# Substitutions in a minibinder against an Actinopolyspora hydrolase

The target is an alpha/beta hydrolase family protein from Actinopolyspora.

Target sequence: MDSADSADSNPTTTAVLVLDPEGRGAGCPPGPWSGLAETVPLHWFPLSTVDDGLLQVRALLEKQLDAGTRLQLVAGSGAAGTALRAAAPHPKAVAGVLLATDGTFDETALTEVVERNGTTVRVMHVDENTGKNEGPLLTRQGVANSLVGVLRDHRQRSEE

Starting binder: SKEKREKLKKKYGEMLDLFDEYLKGDPELNEFKKKLENITEEEEEEIKEEFERLMERLLEKMRERYR

In silico complex, binder last:
Amino acid sequence: MDSADSADSNPTTTAVLVLDPEGRGAGCPPGPWSGLAETVPLHWFPLSTVDDGLLQVRALLEKQLDAGTRLQLVAGSGAAGTALRAAAPHPKAVAGVLLATDGTFDETALTEVVERNGTTVRVMHVDENTGKNEGPLLTRQGVANSLVGVLRDHRQRSEE
Amino acid sequence: SKEKREKLKKKYGEMLDLFDEYLKGDPELNEFKKKLENITEEEEEEIKEEFERLMERLLEKMRERYR
């Protein structure tokens, strides 16, 4: 939203921001995510360093909010802390945080802060053996399909 | 117990560390972090109530500074 009319109102659109701790320089959604990208704005964010990555995510949140767009954050276990830290001070800019884990989830303290500040956090537990040979967690077809399903269900409820 | 105090210090410490970048130099944050390092068994319930009040104030400060 670039107009003054939207400066003080809630954003009206939602895009998806996927935090990929293992992608370097790609910037494109991998194959399982391409279908969602055709129907909703989707940013594939390859984290290259933890400190620079968090700063860049915060900048993107502010830019998208200025344009009238909230970001639904999606992260695997390697980027869960980054997602939660980015979301914590920005309840207006972050539509939600969806985390996928194939192990023990140990970000409960950060999750509590994020939720106390008004942002919903969902954790999806994924079988650690499913698609293990396909590569990083968020690129595994079963994991991506499940996450996309959750995102589509959320979007349907928001439009109704 | 000593184990409960250490778990409390760890949990609250992790939550408070989030605010270091956003509210760096905040006197309430810094004072409580110092207090947390030296809590006694007698102070456990008091510290929990104090933490809840601090968290509400810190979240209000964050909401005022960030969109």
């Amino acid at each position: 939203m670039d107009s003054a009319d939207s400066a003080d109102s809630n954003p009206t659109t939602t895009a998806v921001l996927v935090l990929d701790p293992e992608g370097r320089g790609a910037g494109c959604p991998p194959g399982p995510w391409s279908g969602l990208a055709e129907t909703v704005p989707l940013h594939w964010f390859p984290l290259s360093t933890v400190d620079d990555g968090l700063l860049q995510v915060r900048a993107l949140l502010e830019k998208q909010l200025d344009a009238g767009t909230r970001l639904q954050l999606v992260a695997g276990s390697g980027a869960a802390g980054t997602a939660l830290r980015a979301a914590a001070p920005h309840p207006k800019a972050v539509a939600g945080v969806l985390l996928a884990t194939d192990g023990t989830f140990d970000e409960t303290a950060l999750t509590e802060v994020v939720e106390r500040n008004g942002t919903t956090v969902r954790v999806m537990h994924v079988d650690e053996n499913t698609g293990k040979n396909e590569g990083p967690l968020l690129t595994r077809q079963g994991v991506a399909n499940s996450l996309v399903g959750v995102l589509r269900d959320h979007r349907q409820r928001s439009e109704e | 117990s000593k184990e409960k105090r250490e778990k409390l210090k760890k949990k609250y410490g992790e939550m408070l560390d989030l605010f270091d970048e956003y509210l760096k130099g905040d006197p309430e944050l810094n004072e409580f972090k110092k207090k947390l390092e030296n809590i006694t068994e007698e102070e456990e319930e008091e510290i929990k109530e104090e933490f809840e009040r601090l968290m509400e104030r810190l979240l209000e400060k964050m909401r005022e500074r960030y969109r």

Every structure here is computed rather than measured, and every outcome comes from comparing predicted interfaces.

## E52→D + R63→E

Does E52→D + R63→E disrupt the binder's association with the target? Yes, severely, according to the prediction. In the starting design, our template until a candidate beats it, binder E52 forms a salt bridge with target R116, and binder R63 hydrogen-bonds to target N117. Shortening one side chain and reversing the other's charge could break both links, but the candidate has no reliable docked structure to inspect.

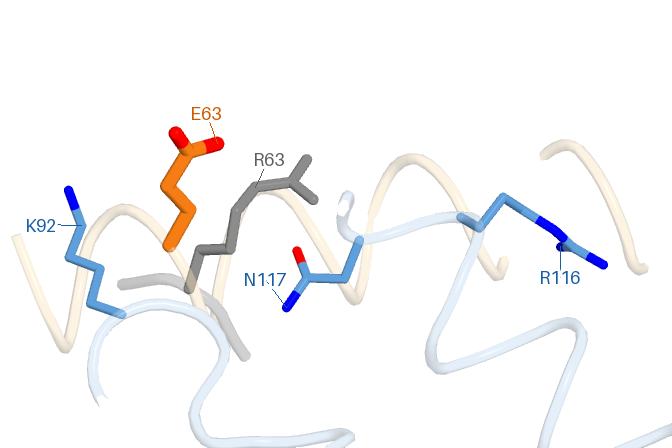
R63→E, with the old side chain gray, the new one orange, and target K92, R116 and N117 blue. These views use one predicted model apiece and draw its polar contacts as dashes; a bond that most other predictions lack is treated as absent in the text.

## L18→T

Is L18→T worth synthesizing for tighter binding? No, it is expected to bind far worse. L18, on the binder's first helix, nestles against target R85, A88, L110 and V113. No convincing complex emerges with threonine, which is probably too short and polar for this largely hydrophobic patch.

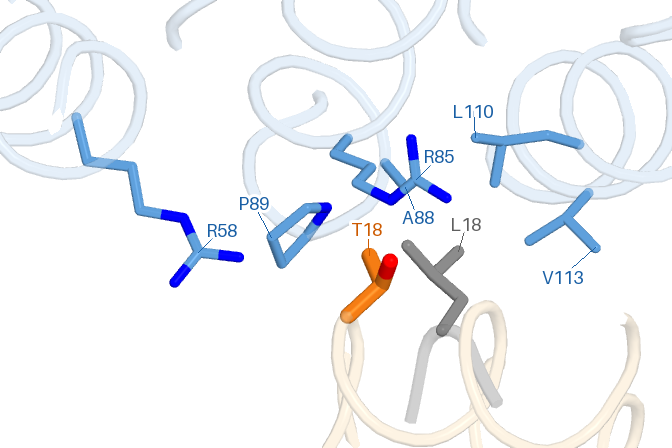
L18→T amid target R58, R85, A88, P89, L110 and V113.

## M15→V + R63→G

Does M15→V + R63→G make a better binder? No, the prediction is a much worse one, with uncertain docking. Valine may not match methionine's reach to target A109, E112 and V113, while glycine removes the side chain that bonds to target N117. Either substitution could be responsible.

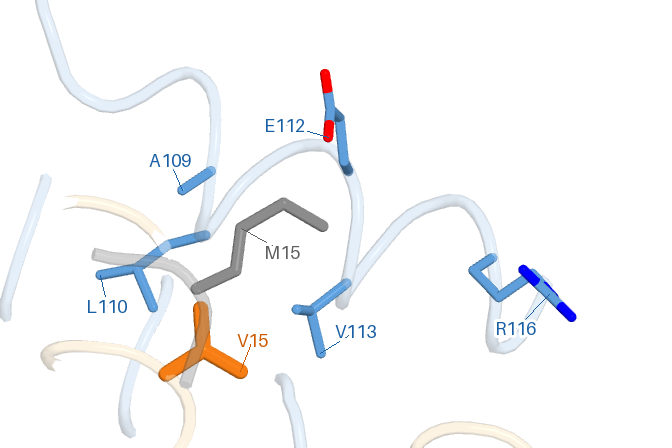
M15→V beside target A109, L110, E112, V113 and R116.

## M15→E

Would M15→E bind more weakly than the template, or more strongly? More weakly, as modelled. Glutamate still touches target A109 and V113 and gains a salt bridge to target R116, but it sits near the target's negatively charged E112. That repulsion may outweigh the gain. Binder Y22 also stops resting against target R58.

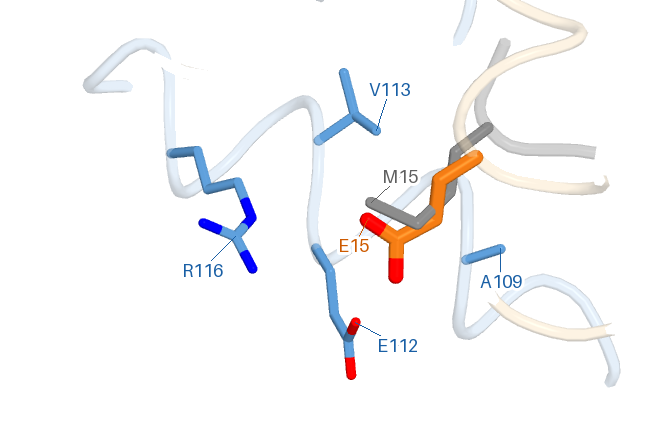
M15→E with target A109, E112, V113 and R116.

## L29→F

Does L29→F help the binder hold its target? No, predicted binding drops. Neither side chain at this second-helix position touches the target consistently, so the effect is presumably indirect. Binder M62 gains contact with target N117, but binder Y22 loses its packing against target R58, and binder R67 lets go of target L65 and D66.

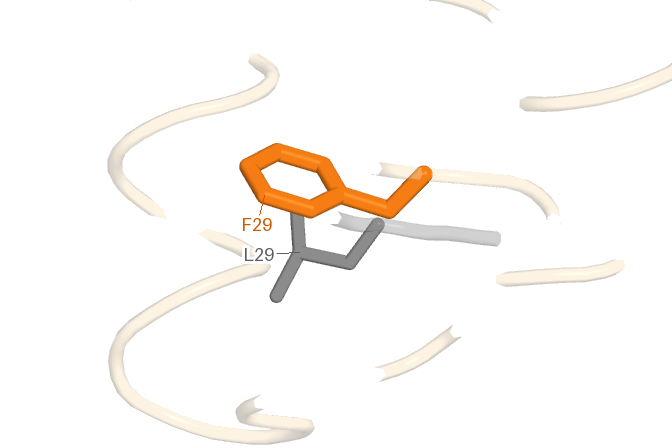
L29→F, with no target residue near enough to draw.

## F19→Y

Does F19→Y disrupt association? Yes, the computed loss is large. Binder F19 lies against target V113, whereas the tyrosine candidate cannot be placed with confidence. Its added hydroxyl may be costly to bury in nonpolar surroundings.

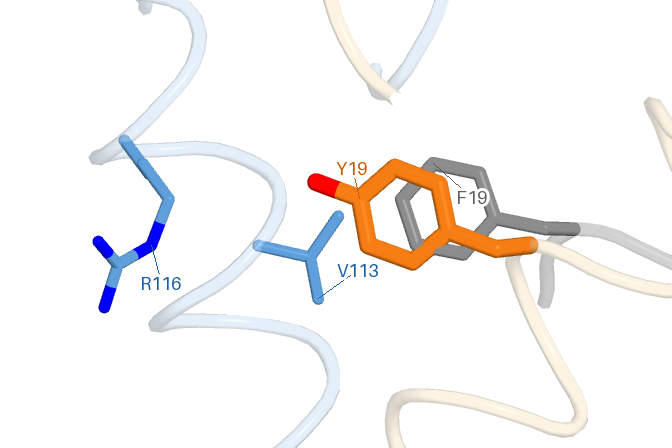
F19→Y near target V113 and R116.

## M55→F + L59→Y

If the goal is tighter binding, is M55→F + L59→Y worth making? No, predicted binding is far weaker. On the binder's third helix, M55 and L59 both lean on target R116, and L59 also meets target N117. Two aromatic rings may crowd this spot, although no dependable pose shows it.

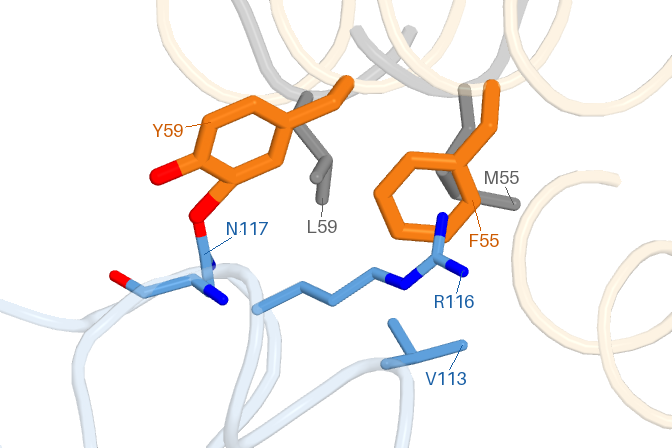
M55→F + L59→Y with target V113, R116 and N117.

## E56→D

Does E56→D make this a better binder? Yes, it is predicted to. Binder E56 has no lasting target contact, but aspartate forms a salt bridge with target R116. The shorter side chain apparently positions its charge better, even though binder E52 now lies near the like-charged target E112. This candidate becomes the template.

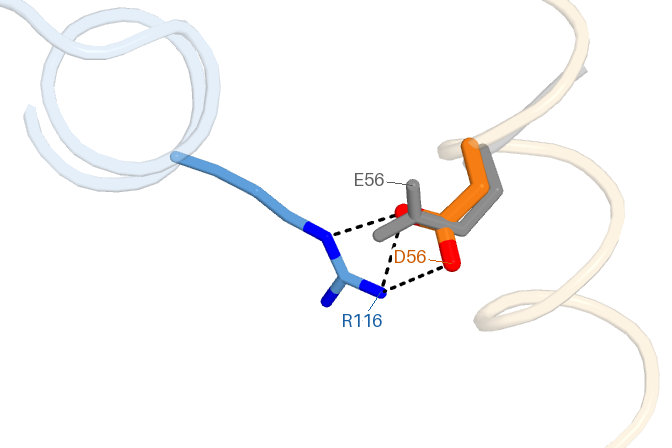
E56→D beside target R116.

## L18→M + D56→L

Would L18→M + D56→L weaken or strengthen binding relative to the new template? The prediction is a sharp weakening, with no settled binding mode. Leucine cannot keep the salt bridge to target R116, and flexible methionine may fit less snugly against target A88, L110 and V113. Their effects cannot be separated.

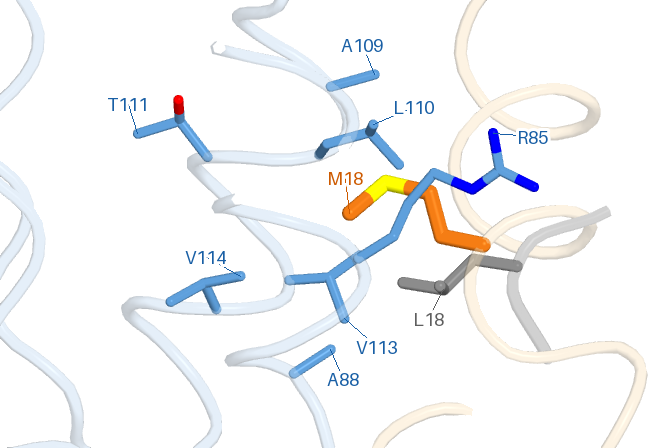
L18→M laid onto the template's pose, near target R85, A88, L110 and V113.

## K11→E + Y66→N

Does K11→E + Y66→N improve binding? No, modelled binding falls steeply, and the binder's placement becomes unclear. Binder K11 pairs with target E112, which glutamate would be expected to repel. Asparagine, meanwhile, lacks the ring that binder Y66 lays against target P89 and H90.

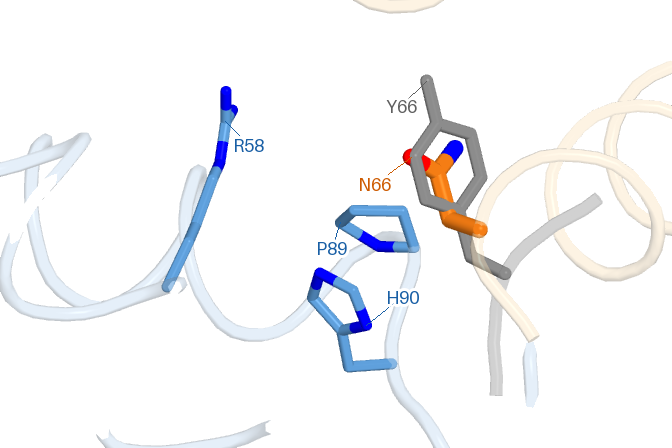
Y66→N with target R58, P89 and H90.

## N38→K + M62→F

Does N38→K + M62→F disrupt association? No, predicted association improves. Binder position 38 has no steady target partner before or after, while F62 covers target A88 and P89 just as methionine does. The binder's terminal R67 gains backbone-to-backbone hydrogen bonds with target K92 and A93, and also rests against K92. The rigid ring may help seat the binder's tail, but neither substitution is tested alone. Both join the template.

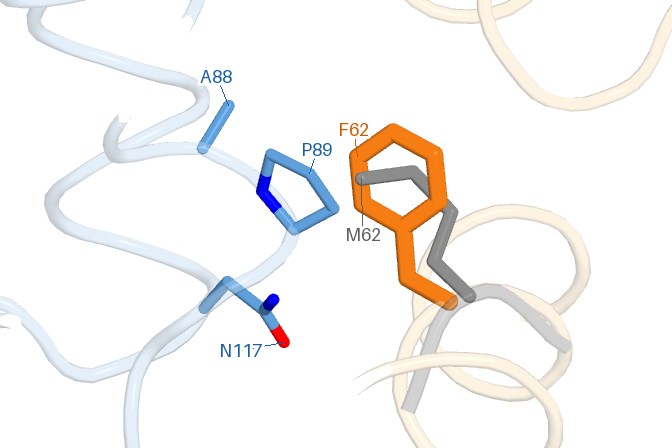
M62→F beside target A88, P89 and N117.

## F62→Y

Is F62→Y worth synthesizing for a tighter grip? No, expect much weaker binding. The template's phenylalanine meets the nonpolar target residues A88 and P89. An extra hydroxyl might clash or go unpaired there, but the complex is too uncertain to say.

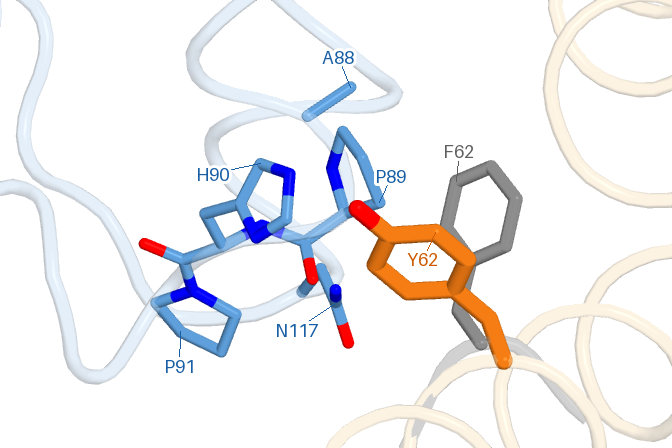
F62→Y overlaid on the template's pose, with target A88, P89, H90, P91 and N117.

## L18→F

Does L18→F yield a better binder? No, a far worse one in the prediction. The ring keeps leucine's contacts with target A88, L110 and V113 but loses R85. Binder Y22 also loses its hydrogen bond to the target's R85 backbone, binder D56 its bridge to target R116, and binder Y66 its contact with target H90. The extra bulk seems to unsettle the wider interface.

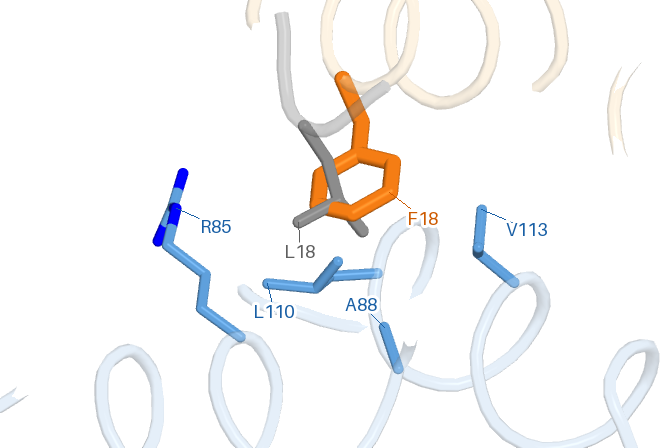
L18→F among target R85, A88, L110 and V113.

## L59→D

Would L59→D bind more weakly or more strongly than the template? Far more weakly, by prediction, and without a trustworthy pose. Binder L59 presses against target R116 and N117. Despite the nearby positive charge, aspartate apparently cannot replace that nonpolar packing.

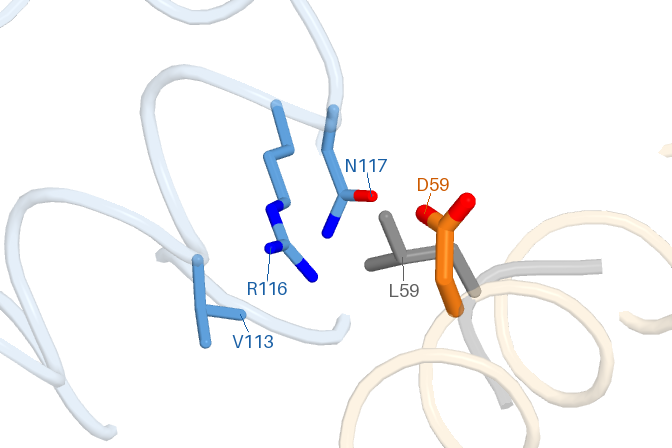
L59→D near target V113, R116 and N117.

## D56→S

Does D56→S make the binder hold on better? No, computed binding declines. Serine gives up the salt bridge to target R116 and finds no stable partner, while binder R67 loses its packing against target K92. This supports the idea that the aspartate's bridge matters.

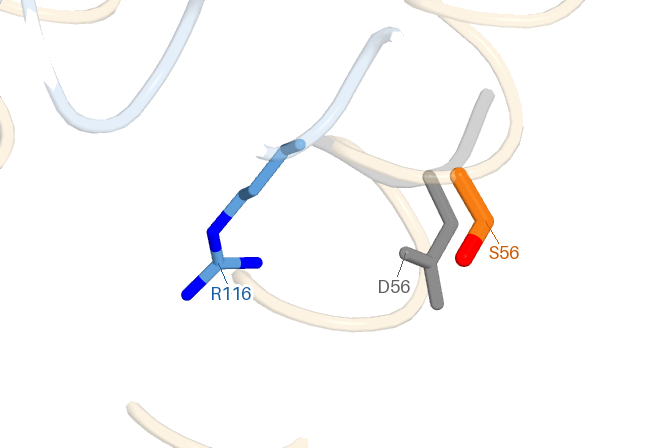
D56→S next to target R116.

## F19→M + Y66→H

Does F19→M + Y66→H interfere with association? Yes, the modelled disruption is severe, leaving the docking unresolved. Methionine removes the ring facing target V113, and histidine offers target P89 and H90 a smaller, more polar one. Either or both may contribute.

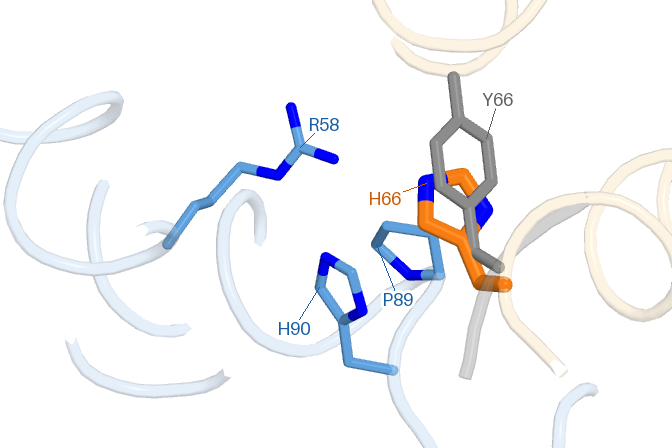
Y66→H placed on the template's pose, with target R58, P89 and H90.

## L59→M

Is L59→M worth making for tighter binding? No, it is predicted to bind much worse. Methionine retains contact with target R116 and N117 and adds V113. However, binder L18 leaves target A88, binder D56 loses its bridge to target R116, and binder R67 loses its backbone bond to target K92. The longer side chain may shift how the binder sits.

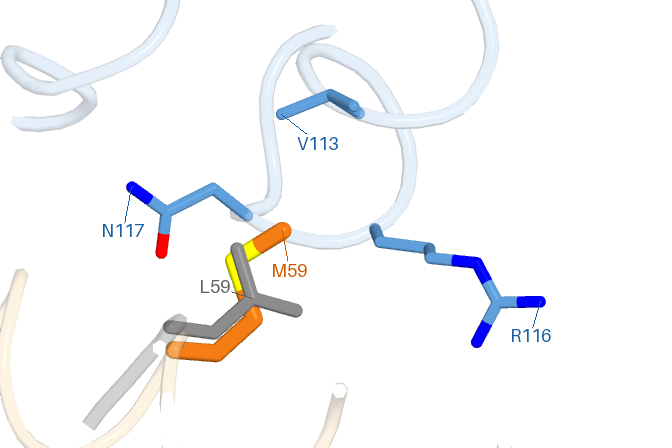
L59→M with target V113, R116 and N117.

## N38→K + E56→D + M62→F

The best design overall carries these substitutions and is predicted to bind far better than the start, in a confidently modelled complex.

Final binder: SKEKREKLKKKYGEMLDLFDEYLKGDPELNEFKKKLEKITEEEEEEIKEEFERLMDRLLEKFRERYR

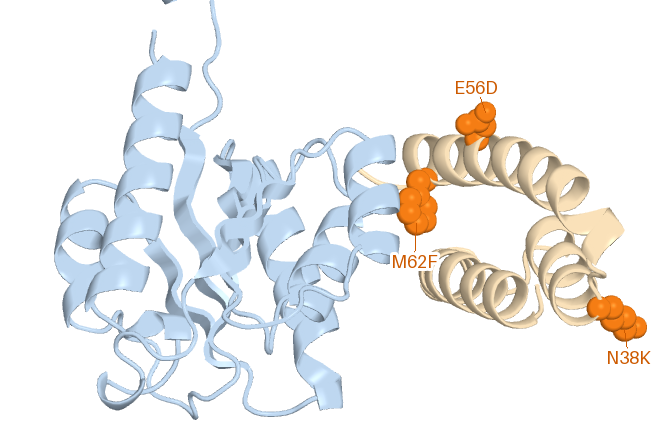
The final complex, with the target pale blue, the binder pale orange and the substituted side chains as orange spheres.

## What this target wants

On the binder's first helix, the predictions favor nonpolar M15, L18 and F19 against the patch around target V113, with a medium-sized leucine at 18. Flanking them in the final design, binder K11 and E21 form salt bridges with target E112 and R85 respectively, and binder Y22 bonds to the R85 backbone.

On the third helix, they favor surrounding target R116 with the binder's acidic E52 and D56 and nonpolar M55 and L59, while binder R63 hydrogen-bonds to target N117. Toward the tail, binder F62 and Y66 supply aromatic rings around target P89, and binder R67 reaches the target's acidic E62 and D66 and its K92–A93 backbone.

The predictions argue against acids at binder positions 15 and 59, added hydroxyls on the rings at 19 and 62, and removing the aspartate at 56. Even hydrophobic replacements fare poorly at 18 and 59, suggesting that these sites need a matching shape as well as nonpolar chemistry.